Student: A leucine at the end of a helix, just ahead of a glycine and a phenylalanine, marks this site on a DUF1127 domain-containing protein from Paracoccaceae.

The target sequence is: MAFAHDVQYLEHSLADRLHLLRAAFVEWNARRAVFRQVTDELSVLSDRDLADLGFSRLDIPRVAREAAAAV

The starting nanobody is: QVQLQESGGGLVQPGGSLRLSCTASESDIFILVMGWYRQISGKERELVARIKFLRDRTDYSDSVKGRFTITRDNTKNTVYLQMNSLKRGDTAVYYCNARGIVIPPLRSIWGQGTQVTVSS

The two are predicted to dock like this:
Amino acid sequence: MAFAHDVQYLEHSLADRLHLLRAAFVEWNARRAVFRQVTDELSVLSDRDLADLGFSRLDIPRVAREAAAAV
Amino acid sequence: QVQLQESGGGLVQPGGSLRLSCTASESDIFILVMGWYRQISGKERELVARIKFLRDRTDYSDSVKGRFTITRDNTKNTVYLQMNSLKRGDTAVYYCNARGIVIPPLRSIWGQGTQVTVSS
Repeated sequence: MAFAHDVQYLEHSLADRLHLLRAAFVEWNARRAVFRQVTDELSVLSDRDLADLGFSRLDIPRVAREAAAAV
Repeated sequence: QVQLQESGGGLVQPGGSLRLSCTASESDIFILVMGWYRQISGKERELVARIKFLRDRTDYSDSVKGRFTITRDNTKNTVYLQMNSLKRGDTAVYYCNARGIVIPPLRSIWGQGTQVTVSS
């Protein structure tokens, strides 16, 4: 019985670690998708439209990274 | 979802002051610009003041320069419009507007509007 409890406890620990790794990957992938979508959306705006938002075309990668990080 | 909470309107005499506030509910939006537009009866909605968050640059319409001041709370998505030396011509519905990235796309979000009446 002690051996069976040790094996079951180890399996729960491994499952917990696998769930954490999957959650981290899902989160990373979602942030990457947001970065791409924000970049695409801002890139089609005119220079005037970007200035009305308060930045230049050179700022787009930074804004996209900041938006993705807020996810 | 993102909602704008507006407060601070009302009735005031000419020469008086009011302070409007607007808070964007929440962490779902990366806000780039907030401000106010107003709709004077019989006219189209026009810009009053806006603040661009990236470098805290402000724009004012010529009709309010020197009388109105827009500021923001750097720790939250809240902006304030201090309206001084109010005139009867400032009577309008004032709408808060926020432009930001609501995942996934760039969005423009409007408040429900706040009546400001300047009358004796």

How are changes to it judged?

Tutor: Every structure here is predicted, and each verdict on binding is computed from those models rather than measured. Each step is compared with the working design, the best so far, beginning with a nanobody that has no reliable placement on the target. Numbering is sequential along each chain.

Student: What comes of changing the binder's phenylalanine 30 to glutamate in CDR1 and arginine 55 to asparagine in CDR2?

Tutor: The predicted effect is negative, so the starting sequence stays. Neither version docks convincingly, which leaves no contacts to explain the difference.

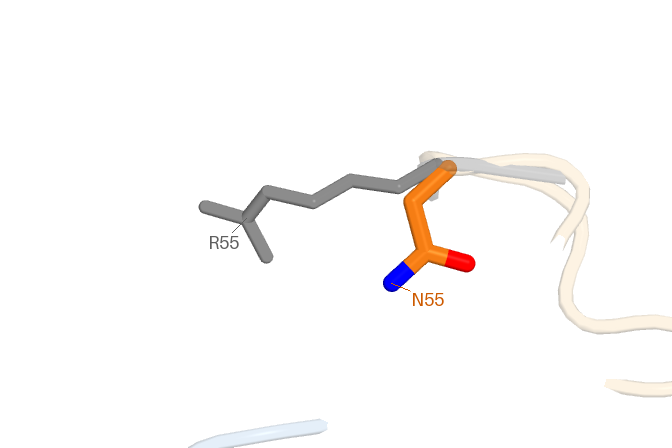
Arginine 55 to asparagine, with the old binder laid onto the new pose, the old side chain gray and the new one orange; target residues, blue in close-ups, are too distant to appear. Throughout, dashed lines are the polar contacts of just the one model drawn; the discussion ignores those that don't recur across predictions.

Student: And arginine 57 to glutamate in CDR2, with isoleucine 103 to glycine and proline 104 to alanine in CDR3?

Tutor: This variant is predicted to bind far more tightly and becomes the working design. A defined complex appears, in which Ala104 rests against the target's Gln37, while Glu57 and Gly103 only graze its Gly54 and Val34, respectively. A slimmer, more flexible CDR3 may fit the helix better, but no single change can take the credit.

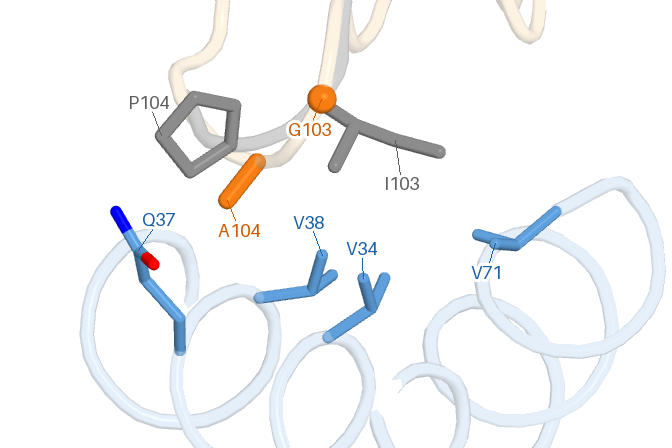
Proline 104 to alanine and isoleucine 103 to glycine, near target Val34, Gln37 and Val38.

Student: What about leucine 106 to histidine, further along CDR3?

Tutor: It is predicted to be strongly deleterious. Leu106 lies against the target's Leu53 and makes a backbone hydrogen bond to its Glu41. With histidine the complex becomes uncertain, perhaps because a polar ring suits that greasy contact poorly. Leucine stays.

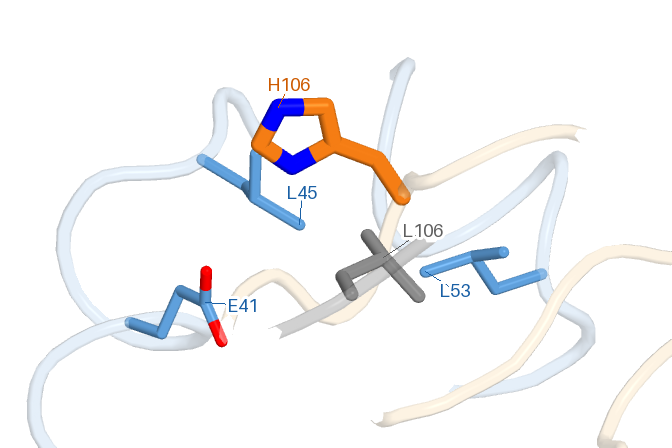
Leucine 106 to histidine, overlaid on the earlier pose beside target Glu41, Leu45 and Leu53.

Student: And glycine 100 to alanine in the same loop?

Tutor: That is predicted to be neutral, and glycine is kept. Neither residue makes lasting contact with the target, so the added methyl seems to matter little.

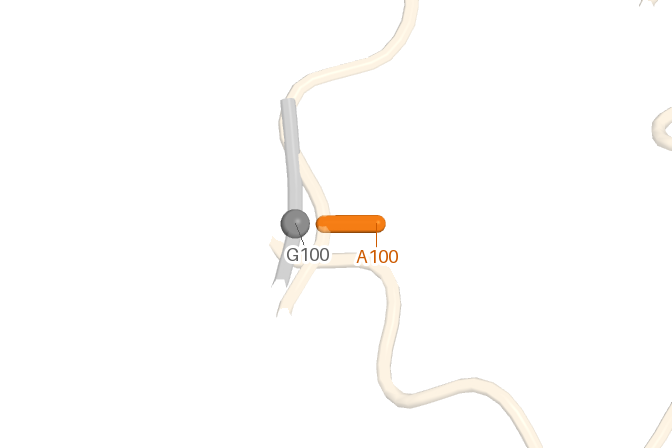
Glycine 100 to alanine, with no target residue close enough to draw.

Student: How does lysine 52 to tryptophan in CDR2 fare?

Tutor: The variant is predicted to bind more weakly and is dropped. Both residues cover the target's Leu53 and Gly54, but their hydrogen bond moves from the backbone of Ala51 to that of Asp52. Although binder Arg55 gains a bond to the Gly54 backbone, binder Arg50 loses its packing and salt bridge with Asp52, and binder Leu54 leaves target Asp59. The bulky indole may displace its neighbours.

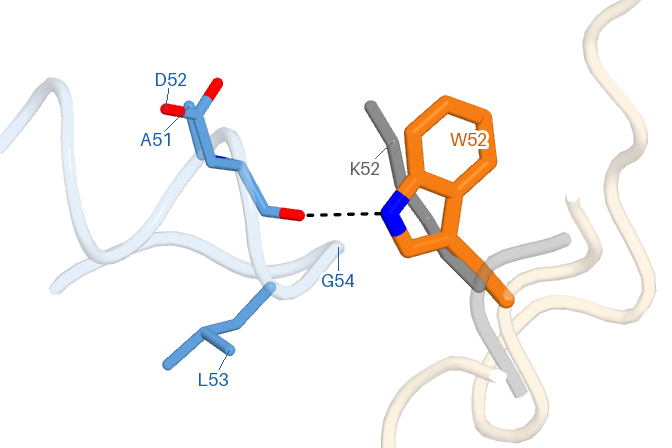
Lysine 52 to tryptophan, beside target Ala51, Asp52, Leu53 and Gly54.

Student: What of arginine 55 to serine with glycine 103 to serine?

Tutor: The predicted effect is negative, so neither is kept. Arg55 forms a salt bridge with the target's Asp59, despite the like charge of target Arg62 nearby. Ser55 merely brushes target Gly54, Ser103 hardly reaches Gln37, and binder Leu54 loses Asp59 and Arg62. The missing bridge is a plausible cause, though it is not isolated.

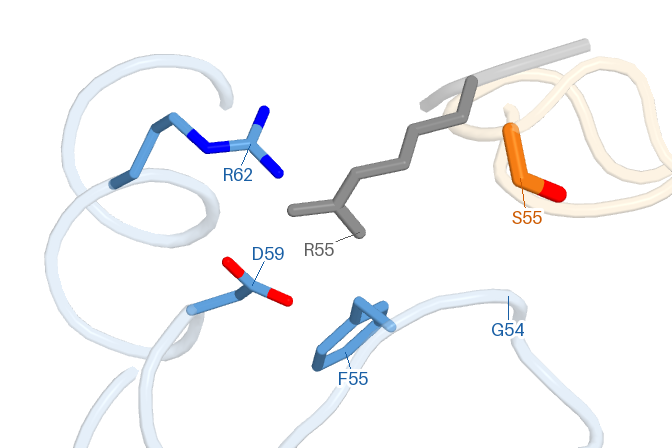
Arginine 55 to serine, near target Gly54, Asp59 and Arg62.

Student: And phenylalanine 30 to arginine with arginine 50 to alanine?

Tutor: The pair is predicted to bind far more weakly and is discarded. Phe30 lies across the target's Glu66 and Ala67, whereas Arg30 reaches only Glu66. In CDR2, Ala50 gives up the packing and salt bridge with target Asp52. Either loss could matter.

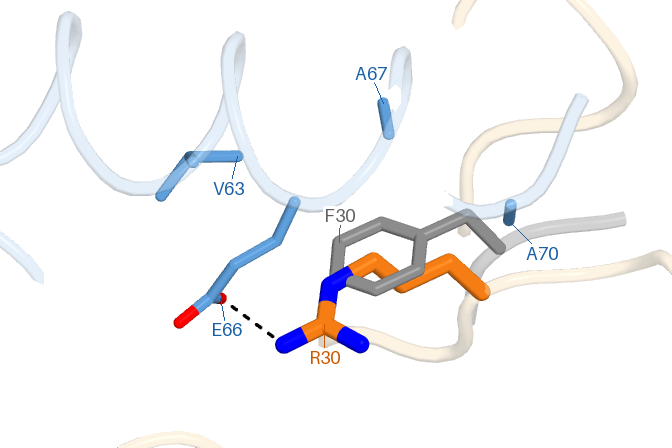
Phenylalanine 30 to arginine, facing target Val63, Glu66, Ala67 and Ala70.

Student: What happens with leucine 32 to tyrosine in CDR1 and leucine 54 to isoleucine in CDR2?

Tutor: The predicted effect is strongly negative, and both leucines remain. Leu32 meets the target's Leu53 and Phe55, while Leu54 spans its Phe55, Asp59, Arg62 and Val63. The variant has no dependable placement. Tyrosine may be too large or polar for this patch, or isoleucine's branching may fit badly.

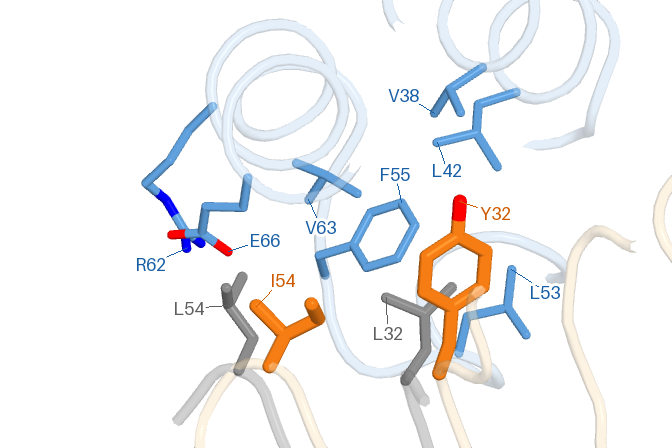
Leucine 54 to isoleucine and leucine 32 to tyrosine, around target Leu53, Phe55 and Val63.

Student: How about valine 33 to leucine, arginine 50 to tyrosine and lysine 52 to aspartate?

Tutor: Together they are predicted to be highly deleterious, and none is retained. Val33 in CDR1 normally touches the target's Leu53, but now no clear complex forms. Removing two positive charges and adding a negative one near target Asp52 could be repulsive, and the larger Leu33 might add crowding.

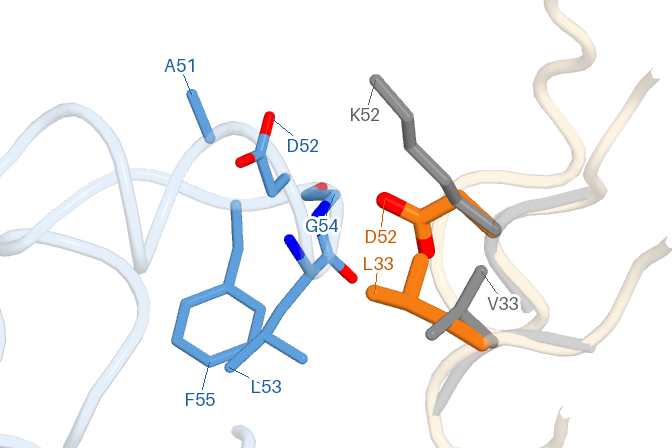
Lysine 52 to aspartate and valine 33 to leucine, overlaid on the earlier pose near target Asp52 and Leu53.

Student: What does leucine 106 to arginine do?

Tutor: The variant is predicted to bind much more weakly and is set aside. As with histidine, the docking becomes unreliable, which suggests that the target's Leu53 wants a nonpolar partner here, even with acidic residues nearby.

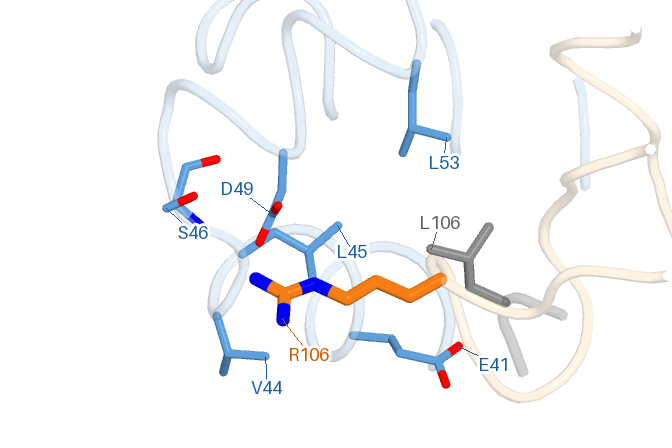
Leucine 106 to arginine, overlaid on the earlier pose near target Glu41, Asp49 and Leu53.

Student: And leucine 54 to isoleucine, isoleucine 101 to leucine and glycine 103 to serine?

Tutor: The combination is predicted to be neutral, so the working design stands. Ile54 holds the target's Phe55 and Val63 but releases Asp59 and Arg62. Leu101 in CDR3 keeps target Val38 and loses Ala67, and Ser103 skims Gln37. Since Ile54 is tolerated here, Tyr32 looks the likelier culprit in the earlier pair.

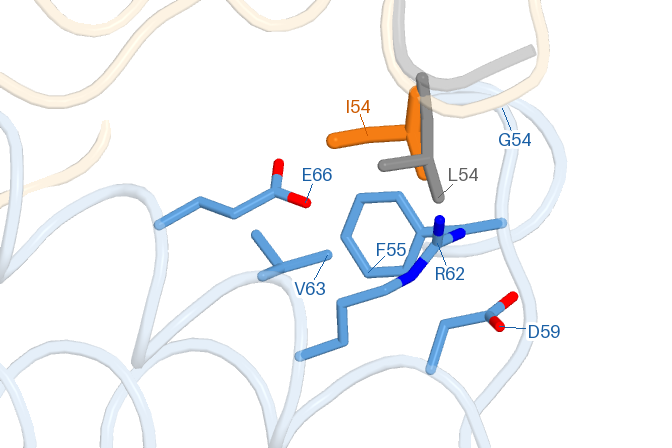
Leucine 54 to isoleucine, among target Phe55, Asp59, Arg62 and Val63.

Student: What about arginine 99 to lysine in CDR3?

Tutor: Predicted binding is about unchanged, and arginine stays. Both residues lean on the target's Leu53, probably through the hydrocarbon stretch that each carries below its charged tip.

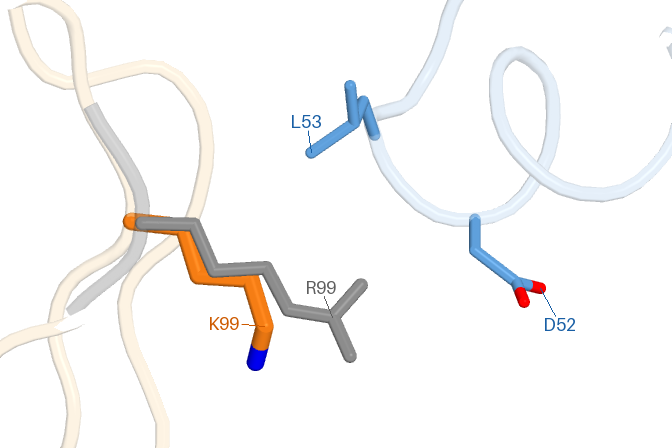
Arginine 99 to lysine, beside target Asp52 and Leu53.

Student: And lysine 52 to histidine with leucine 54 to tyrosine?

Tutor: These are predicted to be strongly deleterious and are not kept. The original pair covers target residues from Ala51 to Val63, but the variant finds no settled position. Tyrosine may overfill the space by target Phe55 and Val63, although histidine could share the blame.

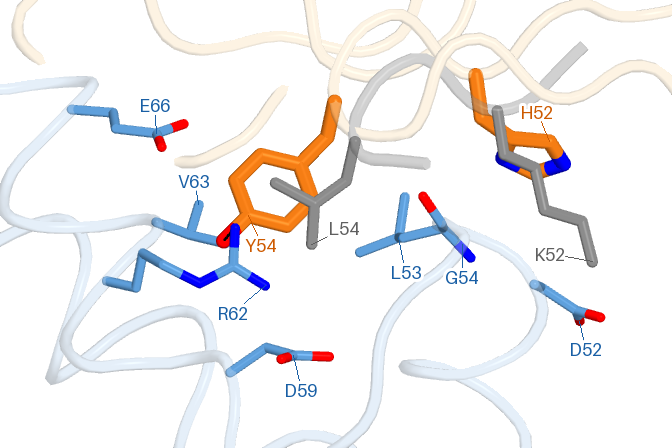
Leucine 54 to tyrosine and lysine 52 to histidine, near target Leu53, Asp59 and Val63.

Student: What follows from leucine 54 to methionine, isoleucine 101 to tyrosine and leucine 106 to phenylalanine?

Tutor: This design is predicted to bind more weakly, so it is dropped. Tyr101 adds contact with the target's Leu42 and a hydrogen bond to Glu41, but Phe106 lacks the backbone bond to Glu41, and Met54 loses Asp59. Binder Leu32 and Arg99 also come away from target Leu53. The larger side chains may gain local contacts at the expense of the central fit.

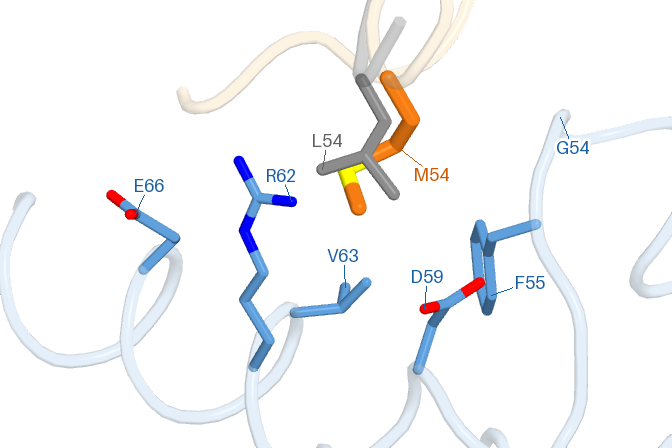
Leucine 54 to methionine, among target Phe55, Asp59, Arg62 and Val63.

Student: How does leucine 32 to arginine turn out?

Tutor: The predicted effect is strongly negative, and leucine stays. No trustworthy complex remains, probably because burying a large, charged group against the target's Leu53 and Phe55 is costly.

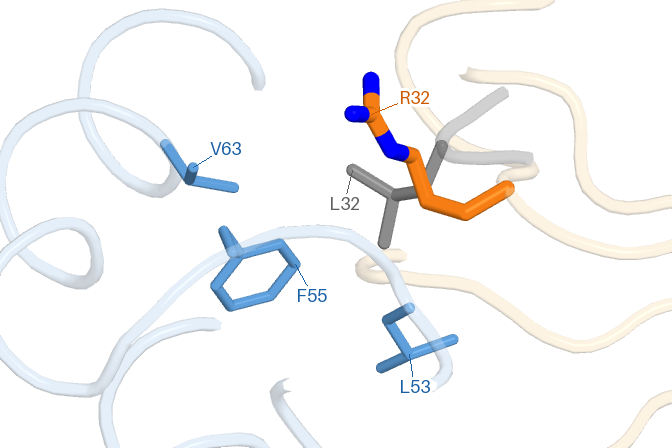
Leucine 32 to arginine, facing target Leu53, Phe55 and Val63.

Student: And isoleucine 101 to leucine by itself?

Tutor: It is predicted to be beneficial and joins the working design. Leu101 keeps the target's Val38 and loses Ala67, so the contacts do not explain the gain. Its two companions in the earlier neutral step may have masked the benefit.

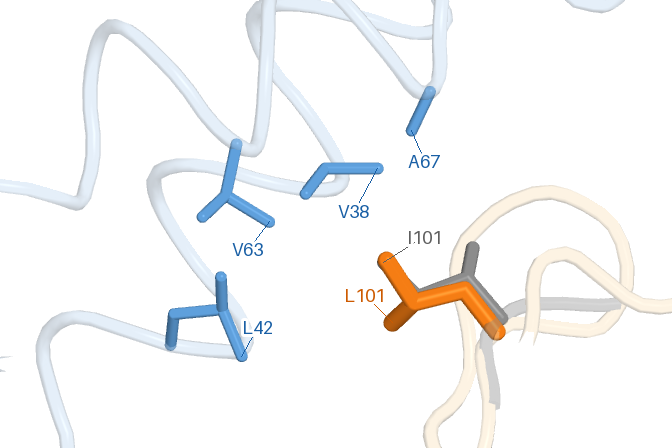
Isoleucine 101 to leucine, near target Val38, Leu42 and Ala67.

Student: What about lysine 52 to phenylalanine with leucine 54 to valine?

Tutor: The variant is predicted to bind more tightly, and both changes carry forward. Phe52 covers the target's Leu53 and Gly54 without lysine's hydrogen bond, and Val54 keeps just Phe55 and Val63. Binder Arg55 gains a hydrogen bond to target Ser56 and no longer sits close to Arg62. Binder Arg50 loses its packing on Asp52 but keeps the salt bridge that vanished with tryptophan. The loop may simply seat better, though neither change is tested alone.

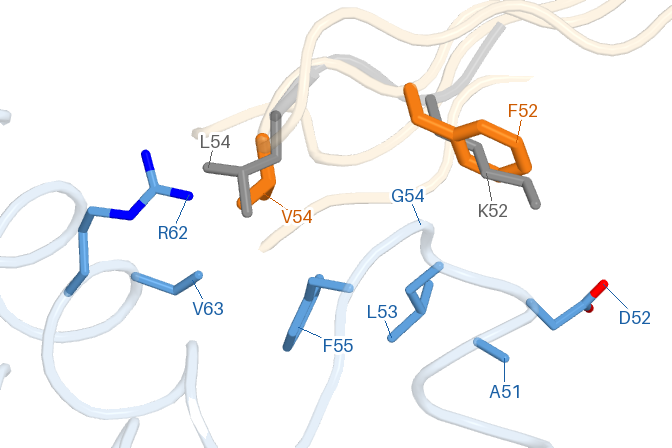
Leucine 54 to valine and lysine 52 to phenylalanine, against target Leu53, Gly54, Phe55 and Val63.

Student: And valine 54 to proline?

Tutor: That is predicted to be highly deleterious, so valine stays. Pro54 has no stable contact with the target's Phe55 or Val63, and binder Arg55 loses its bond to Ser56. Proline's restricted backbone may bend CDR2 out of shape.

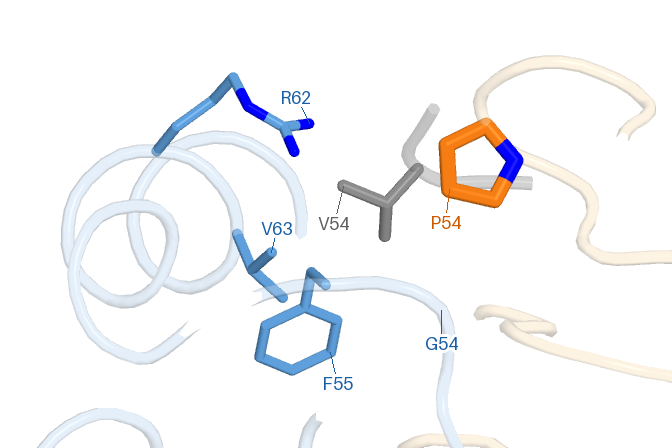
Valine 54 to proline, near target Gly54, Phe55, Arg62 and Val63.

Student: Which design comes out best overall?

Tutor: The one carrying Phe52, Val54, Glu57, Leu101, Gly103 and Ala104. It is predicted to bind far more tightly than the start, with a confidently modelled interface.

Its sequence is: QVQLQESGGGLVQPGGSLRLSCTASESDIFILVMGWYRQISGKERELVARIFFVRDETDYSDSVKGRFTITRDNTKNTVYLQMNSLKRGDTAVYYCNARGLVGAPLRSIWGQGTQVTVSS

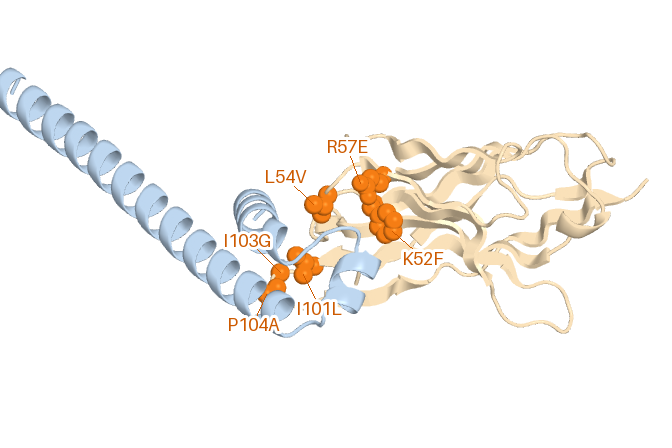
The whole final complex, with the target pale blue, the binder pale orange and side chains that differ from the start as orange spheres.

Student: So what does this target want from a binder?

Tutor: The predictions favor a snug, largely nonpolar cover over the target's Leu53, supplied by binder Leu32, Val33, Phe52 and Leu106, with arginine or lysine at 99. Beside it, they favor a compact aliphatic residue at binder position 54 against target Phe55 and Val63. Binder Phe30 lies on target Glu66 and Ala67, Leu101 on Val38, and the small Ala104 on Gln37 and Val38. Positive charge suits positions with an acidic partner: binder Arg50 with target Asp52, and binder Arg55 with target Asp59.

They disfavor arginine at 32, arginine or histidine at 106, tryptophan at 52 and proline at 54. Less certainly, because those changes come in groups, they also argue against tyrosine at 32 or 54, aspartate at 52, and giving up either salt bridge.